Side-chain changes in a minibinder against a Marinomonas imm11 family protein

The target is an imm11 family protein from Marinomonas sp. 15G1-11, possibly one domain of it. Its site includes strand edges beside a hydrophobic patch, and a pair of neighboring phenylalanines.

Target sequence: MCAVDVDNVYDFSKFFGQTYMVSQKFKDIVESIEPGVHDFIHFYLMDNMKNKIADYYFFSCKNIIDSINPNVGGLERRHVDLKEDCADYYYGARPADENNQVLFKEKLDGKACFYELHWKEEYIFITDEVYQKIQQAGLKPLRFGCKFKEQSMS

Starting 67-residue binder: QDEFDPGKNEVYGLEPEKHIFDAETIYEILKDNFTKERLRKDLKEAEKNPEDEYDKIVIEIMKELLA

This is the structural model for those sequences.
């Protein structure tokens, strides 16, 4: 049961940690490209009167991809305390280099949704194909924390 | 159009919207939708580095459900 204002029913939102909440339409788009890859757990989103507002899904992205081109984009490498999980370093960029980052197309290997192994922020990344399907499906506009470019490795 | 040609295709890092649920709602969501096995796994991970006070509230509720 969710004591949430009906106006705040989002297509992509965070519940807790690495668990997100997504609408049926968002799930269908991701599954259309990567069937059976990610974890989706169905639940009912309810209003304060216990009326069902929507079918909703807890979403956990299962792709982690090492894709950053290390030679461009003004990257600054920082070593991570080895007592943490994941990678032993991450990249950031200075504000002047924001959105100059490049991912290798071949490393993405046609994935729809993924975490970038070495990027300092834990965004779920989506490809342009996923974004276009979201636009075509009429989901609420998504917000972006960053935009990177794809590049072939030559 | 979607050839993944260098320099034109973009990849988007999503900024999630934020739901803030009250404690009773969090309890019901976790109780109704997560197995104890999932709760133990998520709790272990979350205790390493809670992000904010909201996460700390969720952690305490998970502990209550597992007690």
């Amino acid at each position: 049961m969710c004591a949430v204002d009906v106006d705040n029913v989002y297509d992509f939102s965070k519940f807790f940690g690495q668990t997100y909440m997504v609408s049926q339409k968002f799930k269908d788009i991701v599954e259309s490209i990567e069937p059976g890859v990610h974890d989706f757990i169905h639940f009912y989103l309810m209003d304060n009167m216990k009326n069902k507002i929507a079918d909703y899904y807890f979403f956990s992205c299962k792709n982690i991809i090492d894709s950053i081109n290390p030679n461009v984009g003004g990257l600054e490498r920082r070593h991570v305390d080895l007592k943490e999980d994941c990678a032993d370093y991450y990249y950031g960029a200075r504000p002047a280099d924001e959105n100059n980052q490049v991912l290798f197309k071949e490393k993405l290997d046609g994935k729809a949704c993924f975490y970038e192994l070495h990027w300092k922020e834990e965004y779920i990344f989506i490809t342009d194909e996923v974004y276009q399907k979201i636009q075509q499906a009429g989901l609420k506009p998504l917000r972006f924390g960053c935009k990177f470019k794809e590049q072939s490795m030559s | 159009q979607d050839e993944f040609d260098p320099g034109k295709n973009e990849v988007y890092g999503l900024e999630p919207e934020k739901h803030i649920f009250d404690a009773e709602t969090i309890y019901e969501i976790l109780k109704d939708n997560f197995t104890k096995e999932r709760l133990r796994k998520d709790l272990k991970e979350a205790e390493k580095n809670p992000e904010d006070e909201y996460d700390k509230i969720v952690i305490e509720i998970m502990k209550e459900l597992l007690a």

The binder's strand pairs with target I124, I126 and G145 to F148, a loop passes target K14 and R143, and three helices surround target F15 and F16. All structures and outcomes are computed rather than measured, reflecting how a prediction rates each variant's interface.

Round 1. G7S+L30V changes a loop glycine with no stable contact and a helix 1 leucine resting on target F15. The pair is predicted to be neutral and is not kept. S7 finds no partner and V30 still reaches F15, so a smaller hydrophobic residue appears adequate.

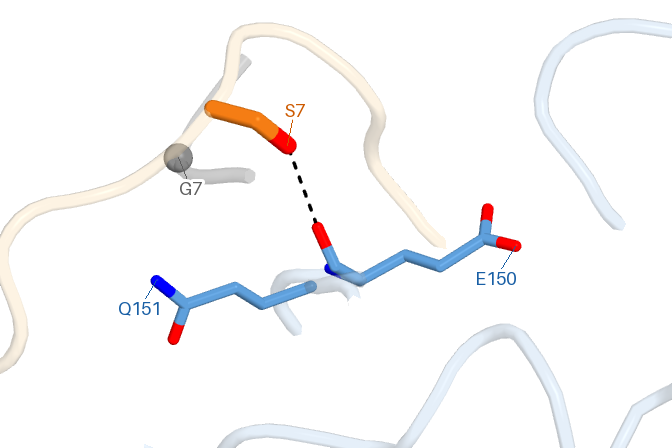
G7S near target E150 and Q151, with the old side chain gray, the new one orange and target residues blue. These views use one predicted model apiece and draw its polar contacts as dashes; only those that persist from model to model count as bonds in the text.

Round 2. E15D+E17P alters the loop after the strand, where E15 lies against target R143 and F144, and E17 touches target Y10 and S13 and salt-bridges R143. Predicted affinity rises, making this the running best. D15 takes over the salt bridge and contacts target Y123, while binder H19 gains a backbone hydrogen bond to target K14. Proline may stiffen the loop, although neither change is tested alone.

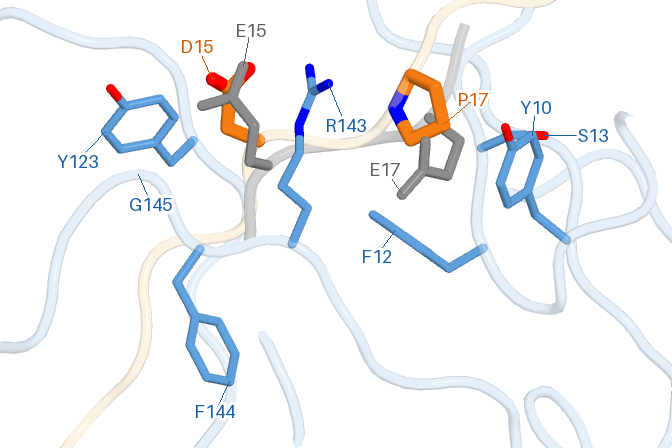
E15D+E17P with target Y10, S13, Y123 and R143.

Round 3. Y54L+I59L replaces helix 3 residues that only graze target F15 and F16, respectively. The calculation disfavors the pair. L59 packs against F16, but L54 has no lasting contact, and binder H19 leaves target V4 and M21. These losses may outweigh the added packing.

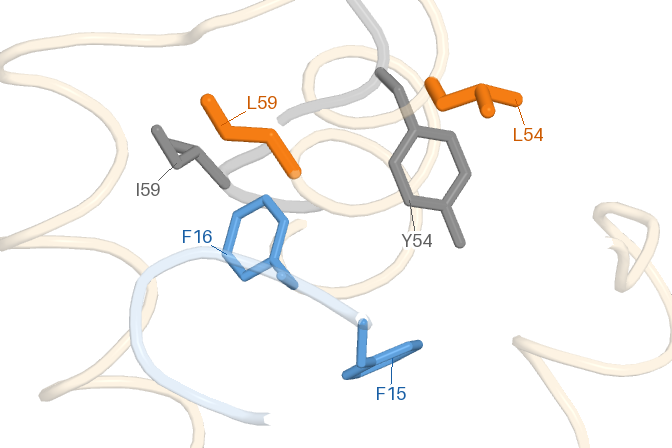
Y54L+I59L beside target F15 and F16.

Round 4. I59P changes the same isoleucine, at the fringe of target F16, on its own. The result is a predicted loss. P59 contacts F16, but binder I29 loses target F15. Proline lacks a backbone amide hydrogen and probably distorts helix 3.

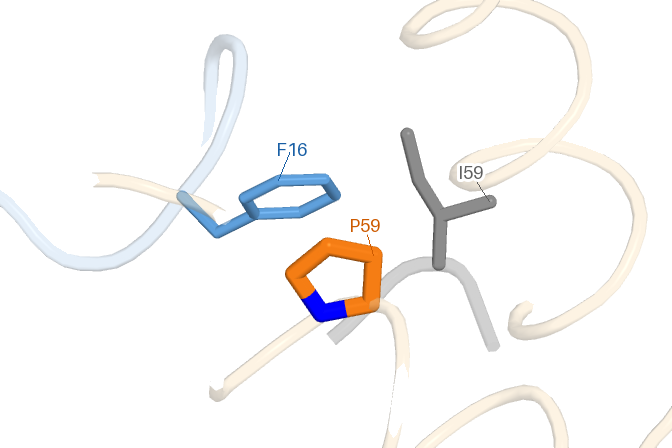
I59P next to target F16.

Round 5. L14F+N33D changes the strand leucine seated among target F12, I126, L142 and F144, and a helix 1 asparagine touching target F58. Predicted affinity falls. Binder F14 keeps the leucine's partners and adds target Y131, while D33 trades F58 for a hydrogen bond to the backbone of target M1. Either a crowded ring or the lost packing could be responsible.

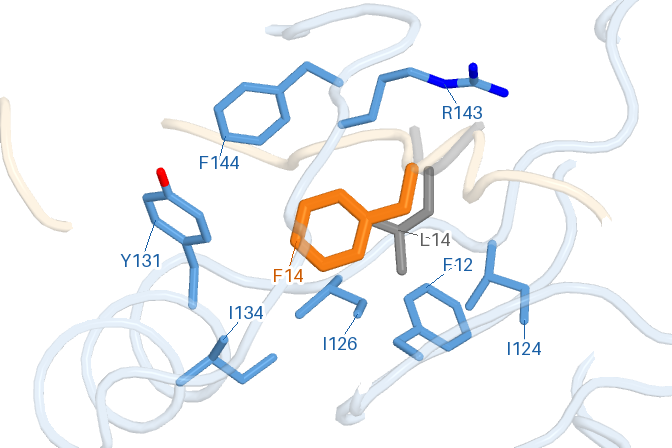
L14F among target F12, I126, Y131 and F144.

Round 6. N33K alone replaces the asparagine that lies against target F58. It is predicted to be beneficial and joins the running best. K33 packs against target I41 and F43 and hydrogen-bonds to the backbone of target H42. Lysine's long hydrocarbon stem and polar tip likely suit a surface beyond the reach of asparagine or aspartate.

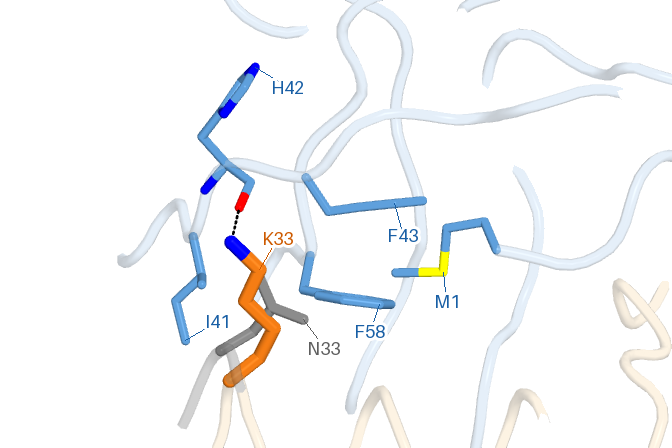
N33K with target I41, H42, F43 and F58.

Round 7. K18R+V58A changes a loop lysine that brushes target K14 and F15, and a helix 3 valine touching target F16. A large predicted loss follows. R18 brings its positive charge close to K14, and A58 still meets F16 but with less surface. Repulsion and thinner packing are both plausible causes.

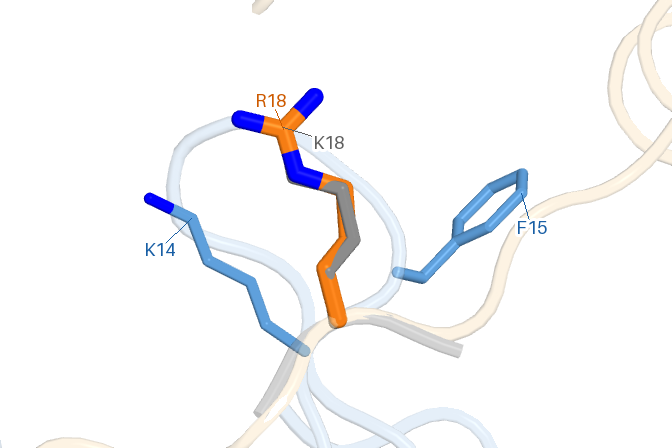
K18R near target K14 and F15.

Round 8. L30F+A46I enlarges the helix 1 leucine on target F15 and the helix 2 alanine on target F16. The calculation favors the pair, and both changes are carried forward. F30 spans both target rings and I46 stays on F16. Binder I26 now reaches F15, while binder F34 and D42 reach F16. Fuller enclosure of the rings probably explains the shared gain.

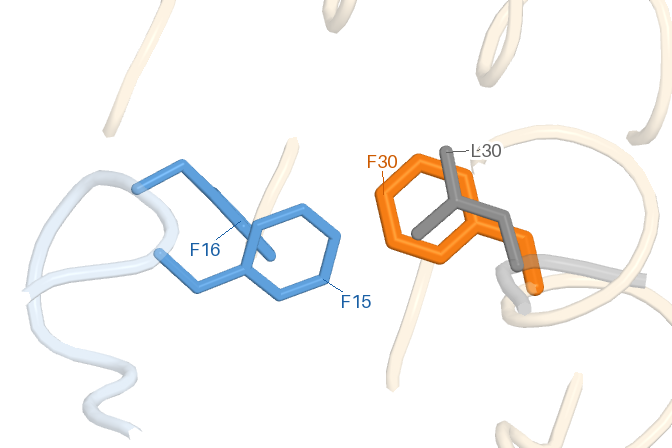
L30F beside target F15 and F16.

Round 9. L14R+H19T replaces the leucine in the patch around target F12 and I126, and a loop histidine touching target V4 and M21. Predicted affinity falls sharply, and the binder shifts position. T19 keeps M21 and hydrogen-bonds to target S13, but R14 loses the hydrophobic contacts and the backbone bond to target I124. A charge in this nonpolar patch is the likelier cause.

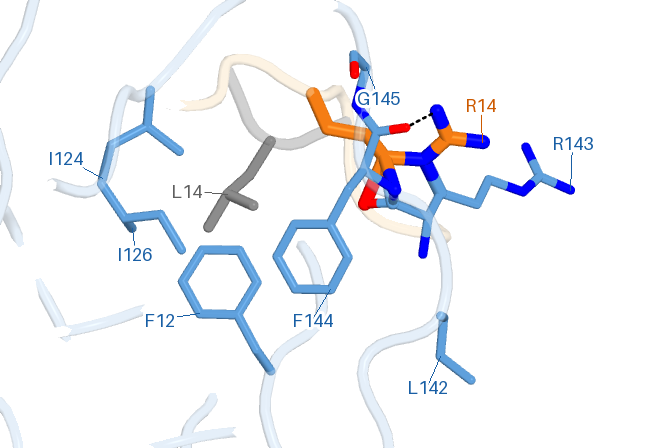
L14R with target F12, I124, I126, L142 and F144.

Round 10. N9Y+T25V changes the asparagine whose backbone pairs with target E150, and a helix 1 threonine touching target C2. The pair is strongly disfavored by the calculation. No reliable bound arrangement emerges, so contacts cannot explain the result or assign it to either change.

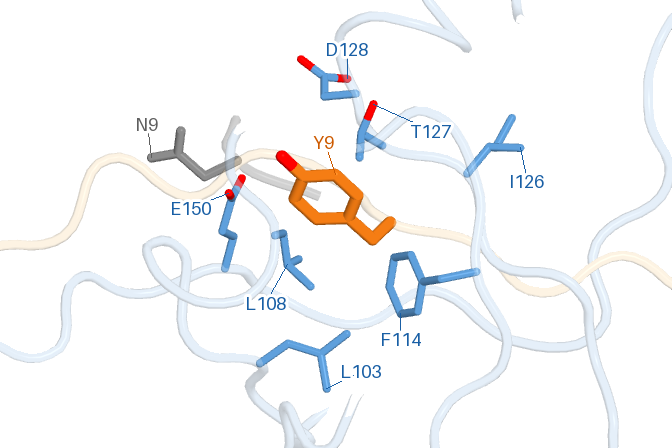
N9Y, laid onto the earlier design's pose, near target L103, D128 and E150.

Round 11. F4L+K18E changes an N-terminal phenylalanine without a regular partner and the lysine now resting on target K14. The combination is predicted to be deleterious. L4 touches target Q151. E18 stays against K14 without forming a salt bridge, and binder E51 loses its own bridge to that lysine, which may account for the decline.

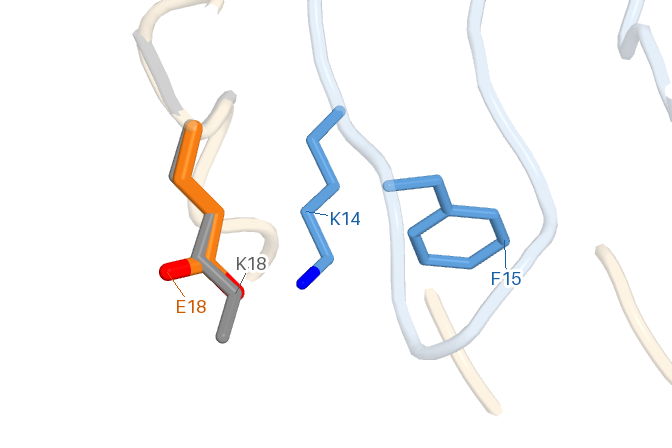
K18E near target K14 and F15.

Round 12. D2L+R38A replaces an aspartate that makes no consistent contact and the helix 2 arginine hydrogen-bonded to target T19 and S60. The predicted loss is large. Neither new residue engages the target, and binder Y12 loses its side-chain contacts with target D128. Removal of the arginine's hydrogen bonds is the more likely cause.

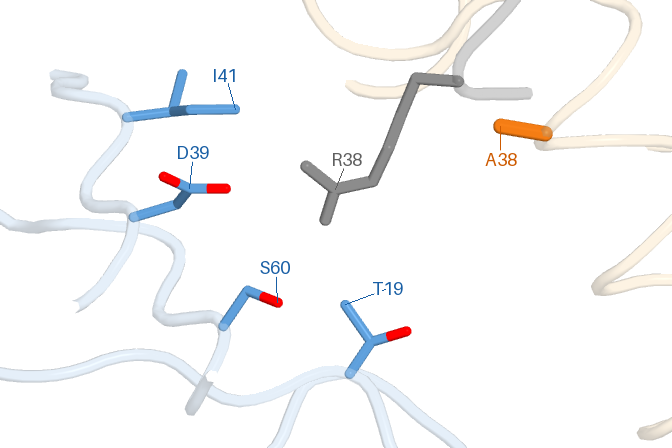
R38A with target T19, D39, I41 and S60.

Round 13. E10L changes a strand glutamate that meets target D128 through its backbone. Predicted affinity is essentially unchanged, and the running best stands. L10 rests against target K149, and the D128 bond is no longer seen. The exchange may balance out, suggesting a tolerant position.

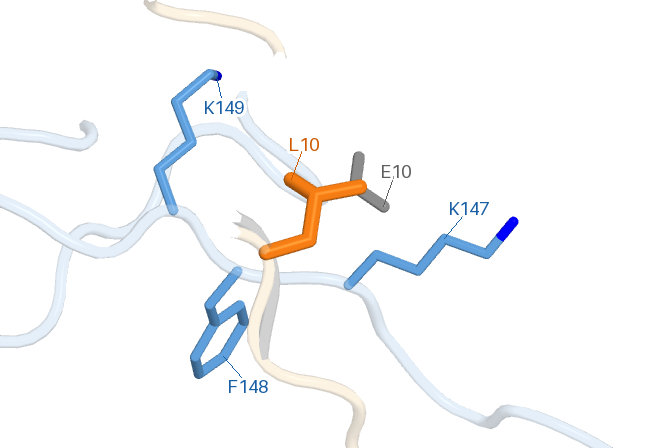
E10L beside target K147, F148 and K149.

Round 14. N9H+R38E revisits the asparagine on target E150 and the arginine bonded to target T19 and S60. The calculation disfavors this variant. H9 preserves the E150 contacts, whereas E38 loses both hydrogen bonds and only skims target I41. As with alanine, the missing arginine donors probably matter.

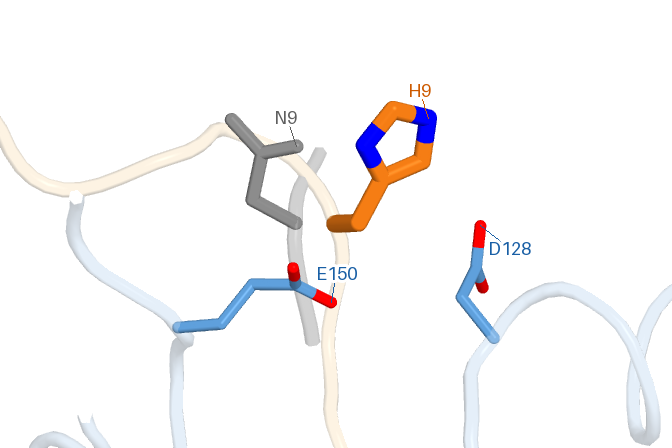
N9H near target D128 and E150.

Round 15. F30Y adds a hydroxyl to the ring spanning target F15 and F16. Predicted affinity falls. Y30 retains only F15, and binder I26 loses its contact with that ring. The polar group probably fits poorly in this hydrophobic cluster.

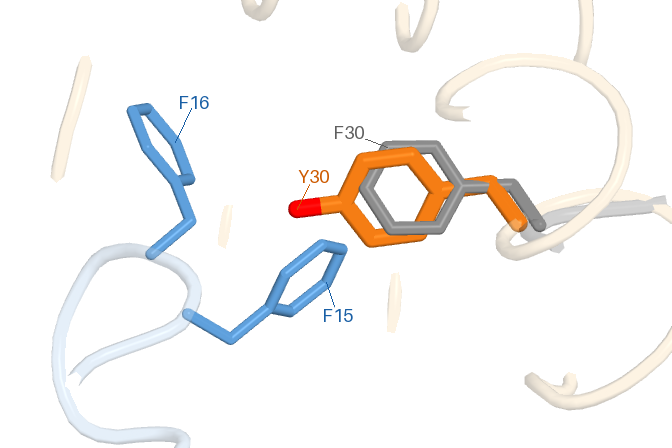
F30Y beside target F15 and F16.

Round 16. L14F+F21N changes the leucine on target F12, I126, L142 and F144, and the loop phenylalanine touching target F15 and M21. The pair is predicted to be deleterious. Binder F14 again adds target Y131, but binder Y12 loses target I126 and its hydrogen bond to target D128, and N21 gives up M21. Crowding along the strand and reduced loop packing may both contribute.

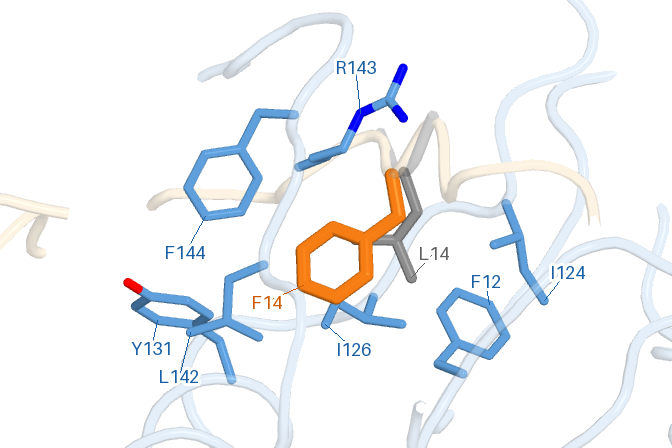
L14F among target F12, I126, Y131, L142 and F144.

The overall best is the round 8 design, carrying E15D+E17P+L30F+N33K+A46I. It shows a large predicted gain over the start and a confidently modelled interface.

Final sequence: QDEFDPGKNEVYGLDPPKHIFDAETIYEIFKDKFTKERLRKDLKEIEKNPEDEYDKIVIEIMKELLA

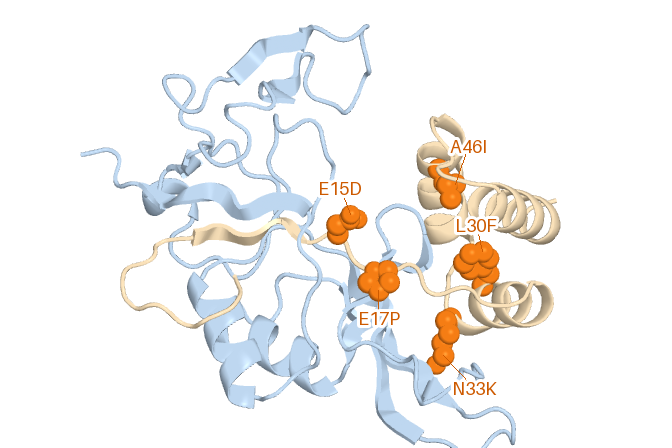
The final complex, with the target pale blue, the binder pale orange and side chains that differ from the start as orange spheres.

The predictions favor a binder strand that pairs with the target's backbone and presents hydrophobic side chains. Binder V11 and Y12, never varied here, cover target L103, F114, F125 and I126, and every variant replacing binder L14 fares worse, though always alongside another change. In the loop, binder D15 with P17 is preferred beside target R143.

Around target F15 and F16, the calculation favors nonpolar bulk, with binder F30 and I46 together, supported by V58. Long basic side chains suit binder positions 33 and 38: lysine to reach target I41, H42 and F43, and arginine to hydrogen-bond with target T19 and S60.

The clearest changes to avoid, on these predictions, are proline at binder position 59 and tyrosine at 30. Paired changes also argue against a charge or a ring at 14, removing R38, and replacing N9 or K18.